# Tuning an antibody against a peptidoglycan binding-like domain

The target is a peptidoglycan binding-like domain-containing protein from the Terrabacteria group, possibly one domain of it: MPLDYPGYCLQNYCEGQEVYMVQQTLQALGYSLNADGAFGPMTENAVINFQVANGLVGDGIVGPNTWNALMCQARC

The starting binder is an antibody Fv: VH: EVTLKESGPALVKPTQTLTLTCTFSGFSLSTGLFLAGWIRQPPGKALEWLANINIVDKKYYNPSLKNRLTISKDTSKNQVVLTMTNMDPVDTATYYCARTDVSGVNVWGQGTMVTVSS VL: DIQMTQSPSSLSASVGDRVTITCLASEDVFNELAWYQQKPGKAPKLLIYAADRLQSGVPSRFSGSGSGTDYTLTISSLQPEDFATYYCQQYNSYPFTFGGGTKVEIK

The target's site combines a helical face (P41, M42, E44, N45, I48, N49) with loops carrying Y13, E15, S32 and D36. Binder residues are marked heavy or light, and all others belong to the target. Numbering runs sequentially along each chain, without an antibody scheme.

Every structure and binding effect here is computed, not measured. Each trial modifies the working design, the best so far, and only improvements carry forward.

## Trial 1: heavy L33T, Y60R; light S93Q, Y94L

Problem: Heavy L33 lies against Y31 and N49, and heavy Y60 hydrogen-bonds to E44. Light S93 and Y94 meet Y13, the latter also touching P41. What does replacing them do?

Solution: The modelled interface deteriorates. The binder cannot be placed reliably, so no contact explains the loss.

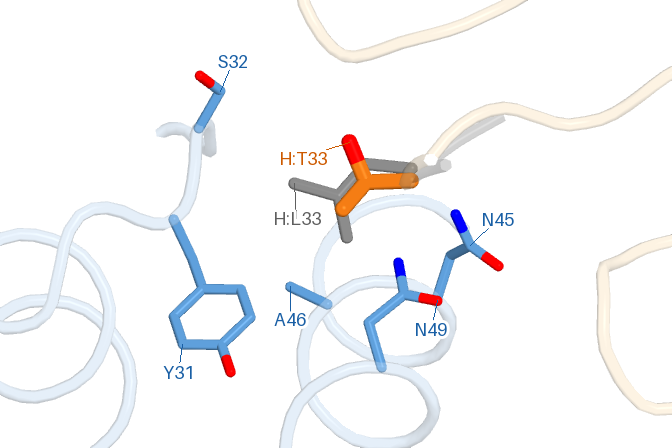
Heavy L33T is shown with the old side chain gray, the new one orange, and target residues including Y31 and N49 blue. Throughout, dashed lines are the polar contacts of just the one model drawn; the text goes by what most predictions agree on, which may be fewer bonds.

## Trial 2: heavy L33P, I55L; light F30Y, N92R

Problem: Heavy L33 touches Y31 and N49, while heavy I55 grazes the helix. Light F30 rests on D36 and A38, and light N92 brushes Y13. How do the replacements fare?

Solution: The calculation favors them, and all four enter the working design. Light Y30 keeps its packing and hydrogen-bonds to E15. Light R92 forms a salt bridge with E15 and a hydrogen bond to the F39 backbone. Heavy P33 retains N49, which heavy L55 only grazes. Giving acidic E15 a hydroxyl and a positive charge probably helps, though no change is isolated.

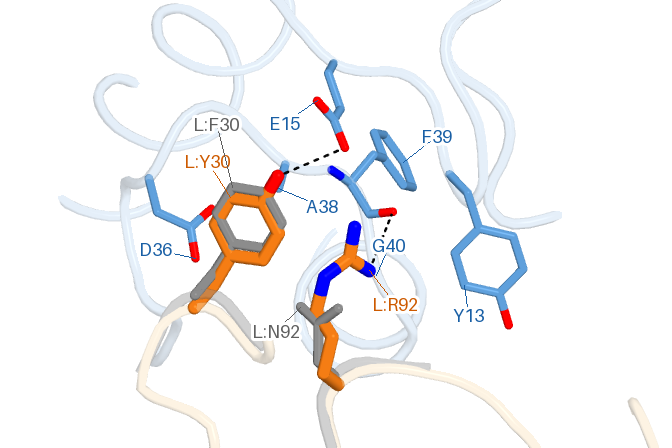
Light F30Y and N92R appear with target E15, D36, A38 and F39.

## Trial 3: heavy F34T, N54T, V56M, T100M

Problem: Heavy V56 sits against I48 and G58, while heavy F34, N54 and T100 skim the helix. Does reshaping them matter?

Solution: The changes are predicted to be tolerated, without gain, and are dropped. Heavy M56 adds V52 and heavy T54 settles on I48, while heavy M100 makes no lasting contact. Extra packing here apparently brings no net benefit.

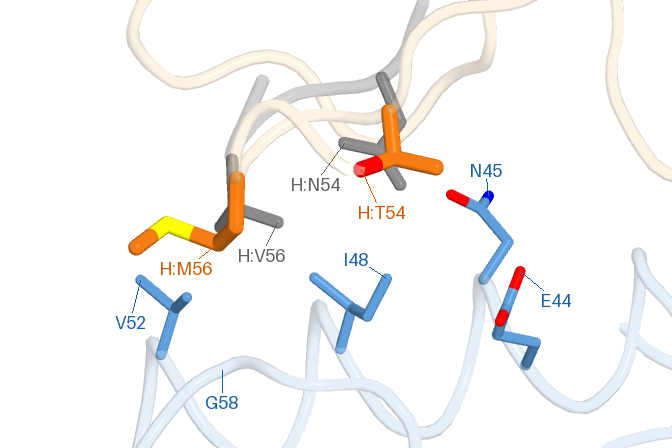
Heavy V56M and N54T appear with target I48, V52 and G58.

## Trial 4: heavy L55Y, K58R; light Y30F, Y94F

Problem: Heavy L55 grazes N49, and heavy K58 forms a salt bridge with E44. Light Y30 bonds to E15, and light Y94 meets Y13 and P41. What follows from mostly conservative changes?

Solution: They are predicted to be severely damaging, leaving no dependable pose. Phenylalanine lacks the hydroxyl that engages E15, which may contribute.

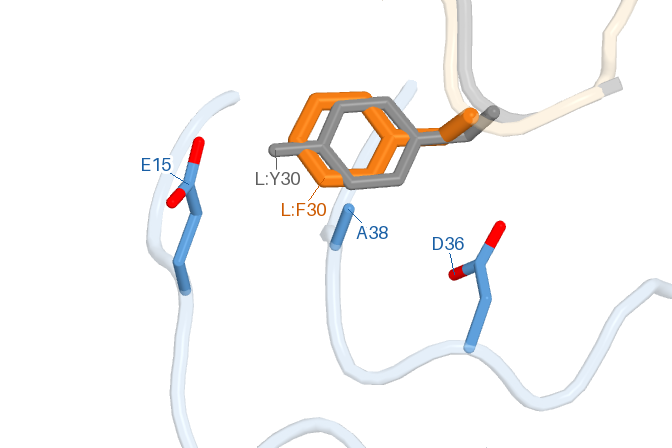
Light Y30F appears with target E15, D36 and A38.

## Trial 5: heavy P33L, V102D; light Y30F, R92N

Problem: Heavy P33 touches N49, heavy V102 contacts target S32, L33 and M42, and light Y30 and R92 hold E15. What happens when three revert and the valine becomes acidic?

Solution: The calculation disfavors this set. Both E15 bonds vanish, and heavy D102 hydrogen-bonds to S32 but leaves target L33 and M42. These losses probably outweigh heavy L33 reaching N45 and light F30 gaining a backbone hydrogen bond with N34.

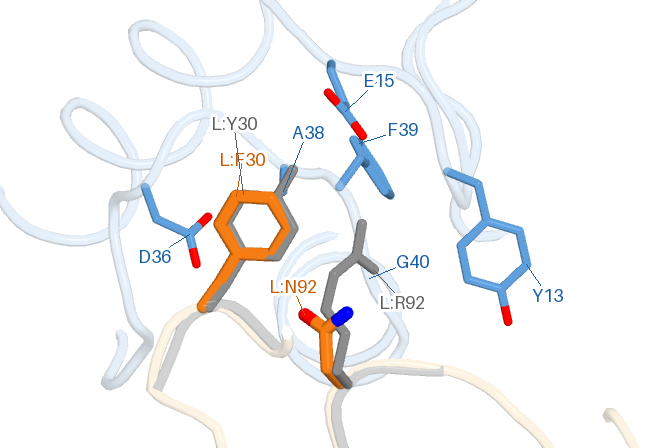
Light Y30F and R92N appear with target E15, A38 and F39.

## Trial 6: heavy Y60F; light E32A, S93T, F96L

Problem: Heavy Y60 bonds to E44, light E32 brushes N34 and M42, light S93 touches Y13, and light F96 covers P41. How does the complex respond?

Solution: The changes are predicted to destabilize it greatly, and its geometry becomes uncertain. Losing the hydroxyl at E44 or the ring against P41 could be responsible.

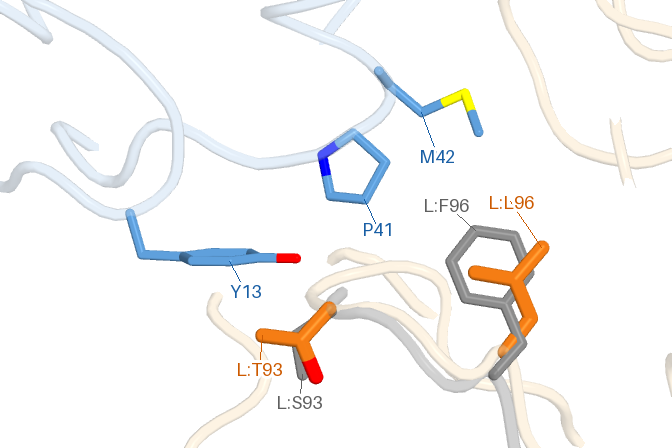
Light S93T and F96L appear with target Y13, P41 and M42.

## Trial 7: heavy K58N, Y60K; light Y94I, F96Y

Problem: Heavy K58 and Y60 share E44, while light Y94 and F96 share P41. What comes of moving the lysine and altering both rings?

Solution: The modelled interface deteriorates sharply, with no trustworthy placement. Perhaps a relocated charge cannot replace the original pair at E44, though the light changes may also matter.

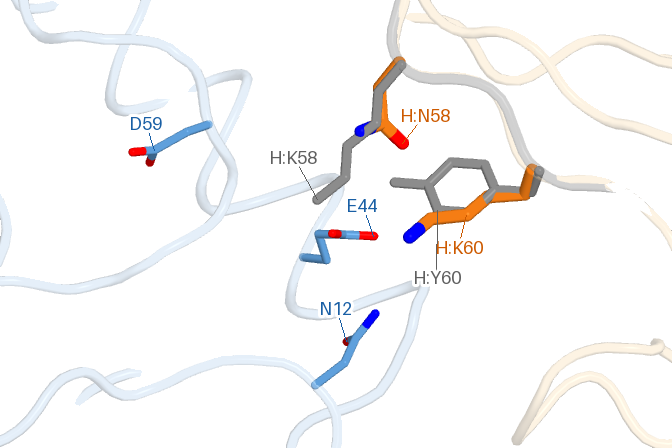
Heavy K58N and Y60K are overlaid on the earlier pose with target N12, E44 and D59.

## Trial 8: heavy L35M, Y60R; light Y30N, Y94I

Problem: Heavy L35 skims M42 and N45. Three tyrosines engage the target: heavy Y60 at E44, light Y30 at E15, and light Y94 at P41. Can nonaromatic residues serve?

Solution: This combination is strongly disfavored by the calculation. No clear pose emerges, but the loss of three broad packing surfaces is a plausible cause.

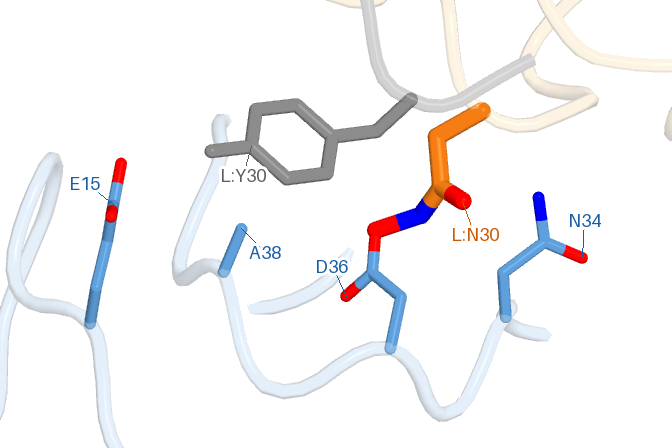
Light Y30N appears with target E15, D36 and A38.

## Trial 9: heavy P33T, F34Q, L55N; light S93Y

Problem: Heavy P33 rests on N49, heavy F34 and L55 graze N45 and N49 respectively, and light S93 touches Y13. What do more polar groups facing the helix bring?

Solution: The predicted effect is neutral, so the working design stands. Heavy T33 makes backbone hydrogen bonds with N45 and N49, heavy N55 bonds to N49, and light Y93 keeps Y13. The new bonds may merely repay the cost of displacing water.

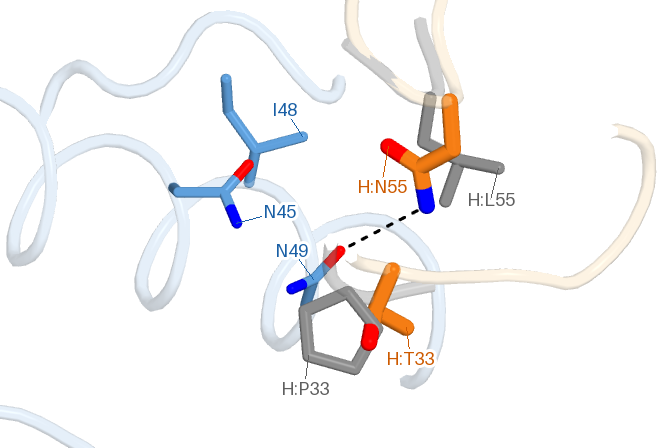
Heavy P33T and L55N appear with target N45, I48 and N49.

## Trial 10: heavy G32K, K58N; light Y30K, E32V

Problem: Heavy K58 pairs with E44 and light Y30 with E15, while heavy G32 brushes N49 and light E32 brushes N34 and M42. How does redistributing charge play out?

Solution: It is predicted to be very damaging, and the binding arrangement is unresolved. Added net positive charge seemingly cannot substitute for well-placed partners to the two glutamates.

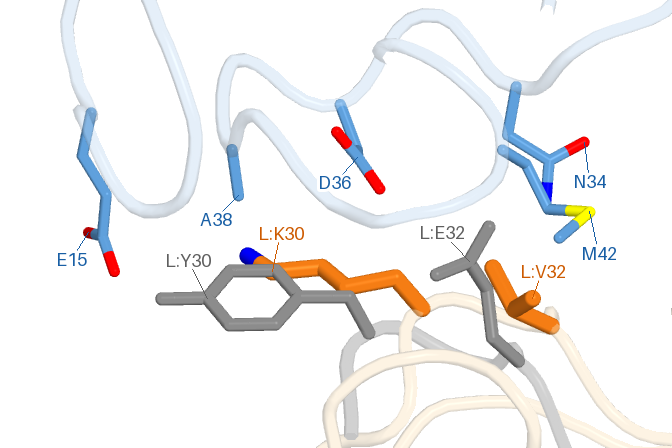
Light Y30K and E32V appear with target E15, N34, D36 and M42.

## Trial 11: heavy K58N, Y60F; light R92S, Y94S

Problem: Heavy K58 and Y60 engage E44, light R92 engages E15 and F39, and light Y94 meets Y13 and P41. What do smaller side chains do?

Solution: A large destabilization is predicted, without a credible pose. Neither salt bridge can survive these changes, which is a likely reason.

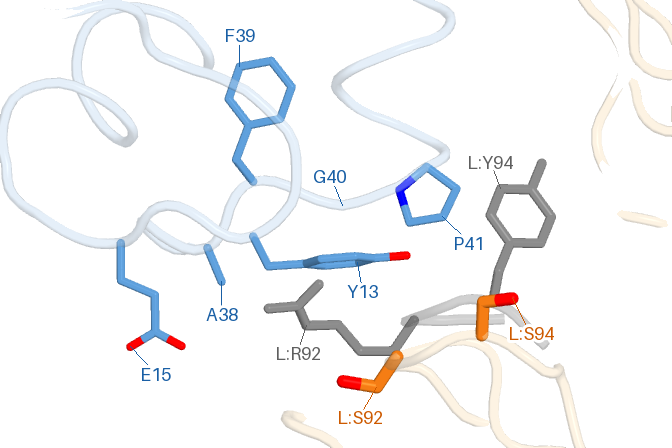
Light R92S and Y94S are overlaid on the earlier pose with target Y13, E15, F39 and P41.

## Trial 12: heavy P33N, Y60L, V102T; light R92N

Problem: Heavy P33 touches N49, heavy Y60 bonds to E44, heavy V102 contacts target S32, L33 and M42, and light R92 pairs with E15. Where does this combination lead?

Solution: The calculation strongly disfavors it and cannot position the binder confidently. Each glutamate loses a bonding partner, possibly explaining the decline.

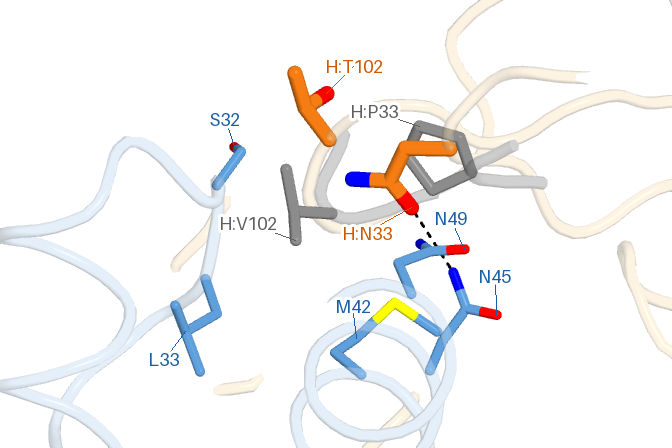
Heavy V102T and P33N appear with target S32, L33, M42 and N49.

## Trial 13: heavy A36P, V105S

Problem: Neither heavy A36 nor heavy V105 touches the target consistently. Does changing them register?

Solution: The pair is predicted to be tolerated, with little difference, and is not kept. Both new residues remain out of steady contact, although heavy P33 gains a backbone hydrogen bond with N45.

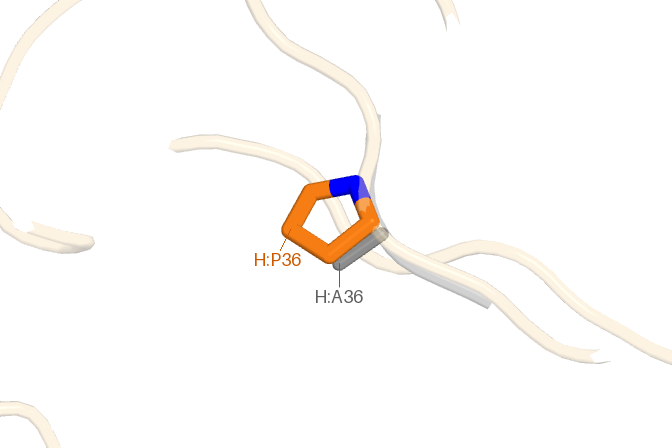
Heavy A36P is shown, with no target residue near enough to draw.

## Trial 14: heavy V105S, N106S

Problem: Heavy V105 and N106 lie in CDR-H3 without lasting target contacts. What do two serines do there?

Solution: The modelled interface improves greatly, and both join the working design. Neither serine engages the target, but heavy G32 gains a backbone hydrogen bond with N49, heavy T100 settles against M42, and heavy V102 reaches N45. The loop may seat differently against the helix. Since trial 13 also includes heavy V105S, either heavy N106S matters here or heavy A36P masks a benefit there.

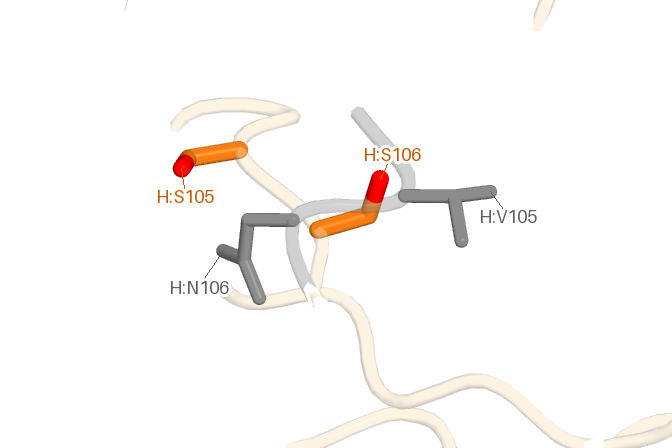
Heavy V105S and N106S are shown with the old binder overlaid on the new pose and no target residue near enough to draw.

## Trial 15: heavy P33S, V102F; light E32V, F96W

Problem: Heavy P33 now touches Y31, N45 and N49, and heavy V102 contacts target S32, L33, N45 and A46. Light E32 sits near like-charged D36, and light F96 covers P41. What results from two bulkier residues and two smaller ones?

Solution: They are predicted to destabilize the complex severely. Heavy F102 spreads onto Y31 and N49, light W96 shifts from P41 to M42, and heavy S33 and light V32 barely reach the target. Heavy G32 loses its N49 bond, and heavy L35 its N45 packing. Added bulk may unseat CDR-H1, outweighing any relief of charge repulsion.

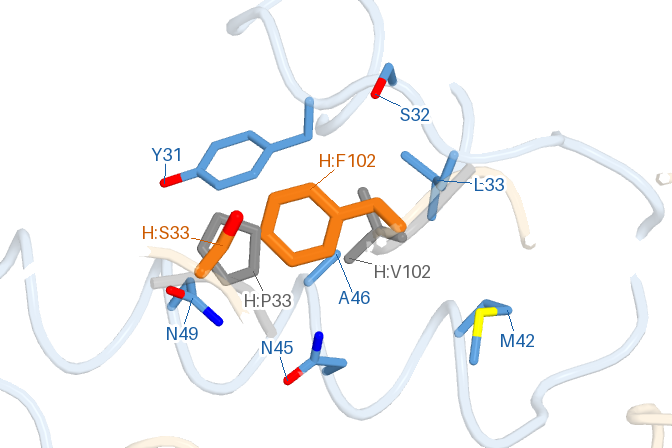
Heavy V102F and P33S appear with target Y31, L33, N45 and N49.

## Trial 16: heavy N54D, L55F, S103D, G104D

Problem: Heavy L55 rests on V52 and heavy S103 on S32, while heavy N54 and G104 skim the helix. How do three aspartates and a ring fare?

Solution: The modelled interface deteriorates steeply. Heavy F55 keeps V52 and heavy D103 hydrogen-bonds to S32, but heavy G32, F34 and L35 lose their contacts with N49 or N45. Burying charges or losing glycine's flexibility may shift the loops.

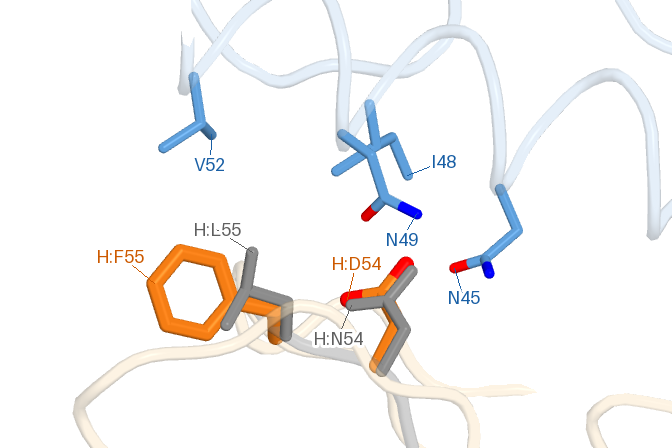
Heavy L55F and N54D appear with target N45, I48, N49 and V52.

## What the target wants

The best design comes from trial 14 and is predicted to be far more favorable than the start, with a confidently modelled interface. It carries heavy L33P, I55L, V105S and N106S, plus light F30Y and N92R.

Its sequence is: VH: EVTLKESGPALVKPTQTLTLTCTFSGFSLSTGPFLAGWIRQPPGKALEWLANINLVDKKYYNPSLKNRLTISKDTSKNQVVLTMTNMDPVDTATYYCARTDVSGSSVWGQGTMVTVSS VL: DIQMTQSPSSLSASVGDRVTITCLASEDVYNELAWYQQKPGKAPKLLIYAADRLQSGVPSRFSGSGSGTDYTLTISSLQPEDFATYYCQQYRSYPFTFGGGTKVEIK

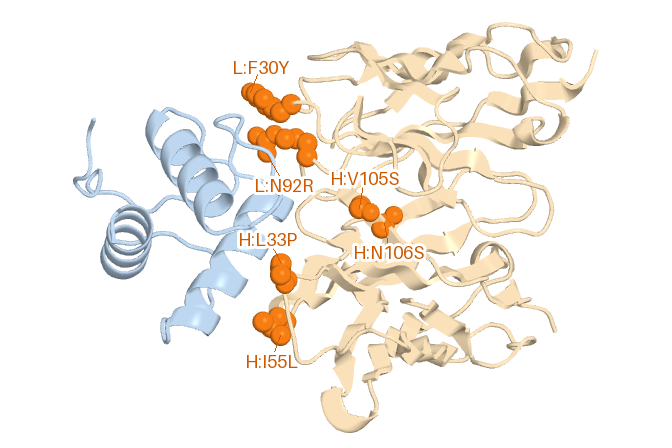
The final complex shows the target in pale blue, the binder in pale orange, and side chains differing from the start as orange spheres.

The predictions favor a positive side chain and a tyrosine at each of two target glutamates: heavy K58 and Y60 at E44, and light R92 and Y30 at E15. Every trial lacking a reliable pose alters heavy K58 or Y60, though always alongside other changes. The predictions also favor keeping the aromatic light Y94 and F96 against P41.

Along the helix, the preferred design has a compact hydrophobic residue at heavy 102, backbone hydrogen bonds linking heavy G32 and F34 to target N49 and N45, and small polar residues at heavy 105 and 106, which probably act indirectly. Because changes come in groups, these individual preferences remain inferences. The calculations disfavor combinations that strip the glutamates of their partners, enlarge heavy 102 and light 96, or add acidic residues at heavy 102 to 104.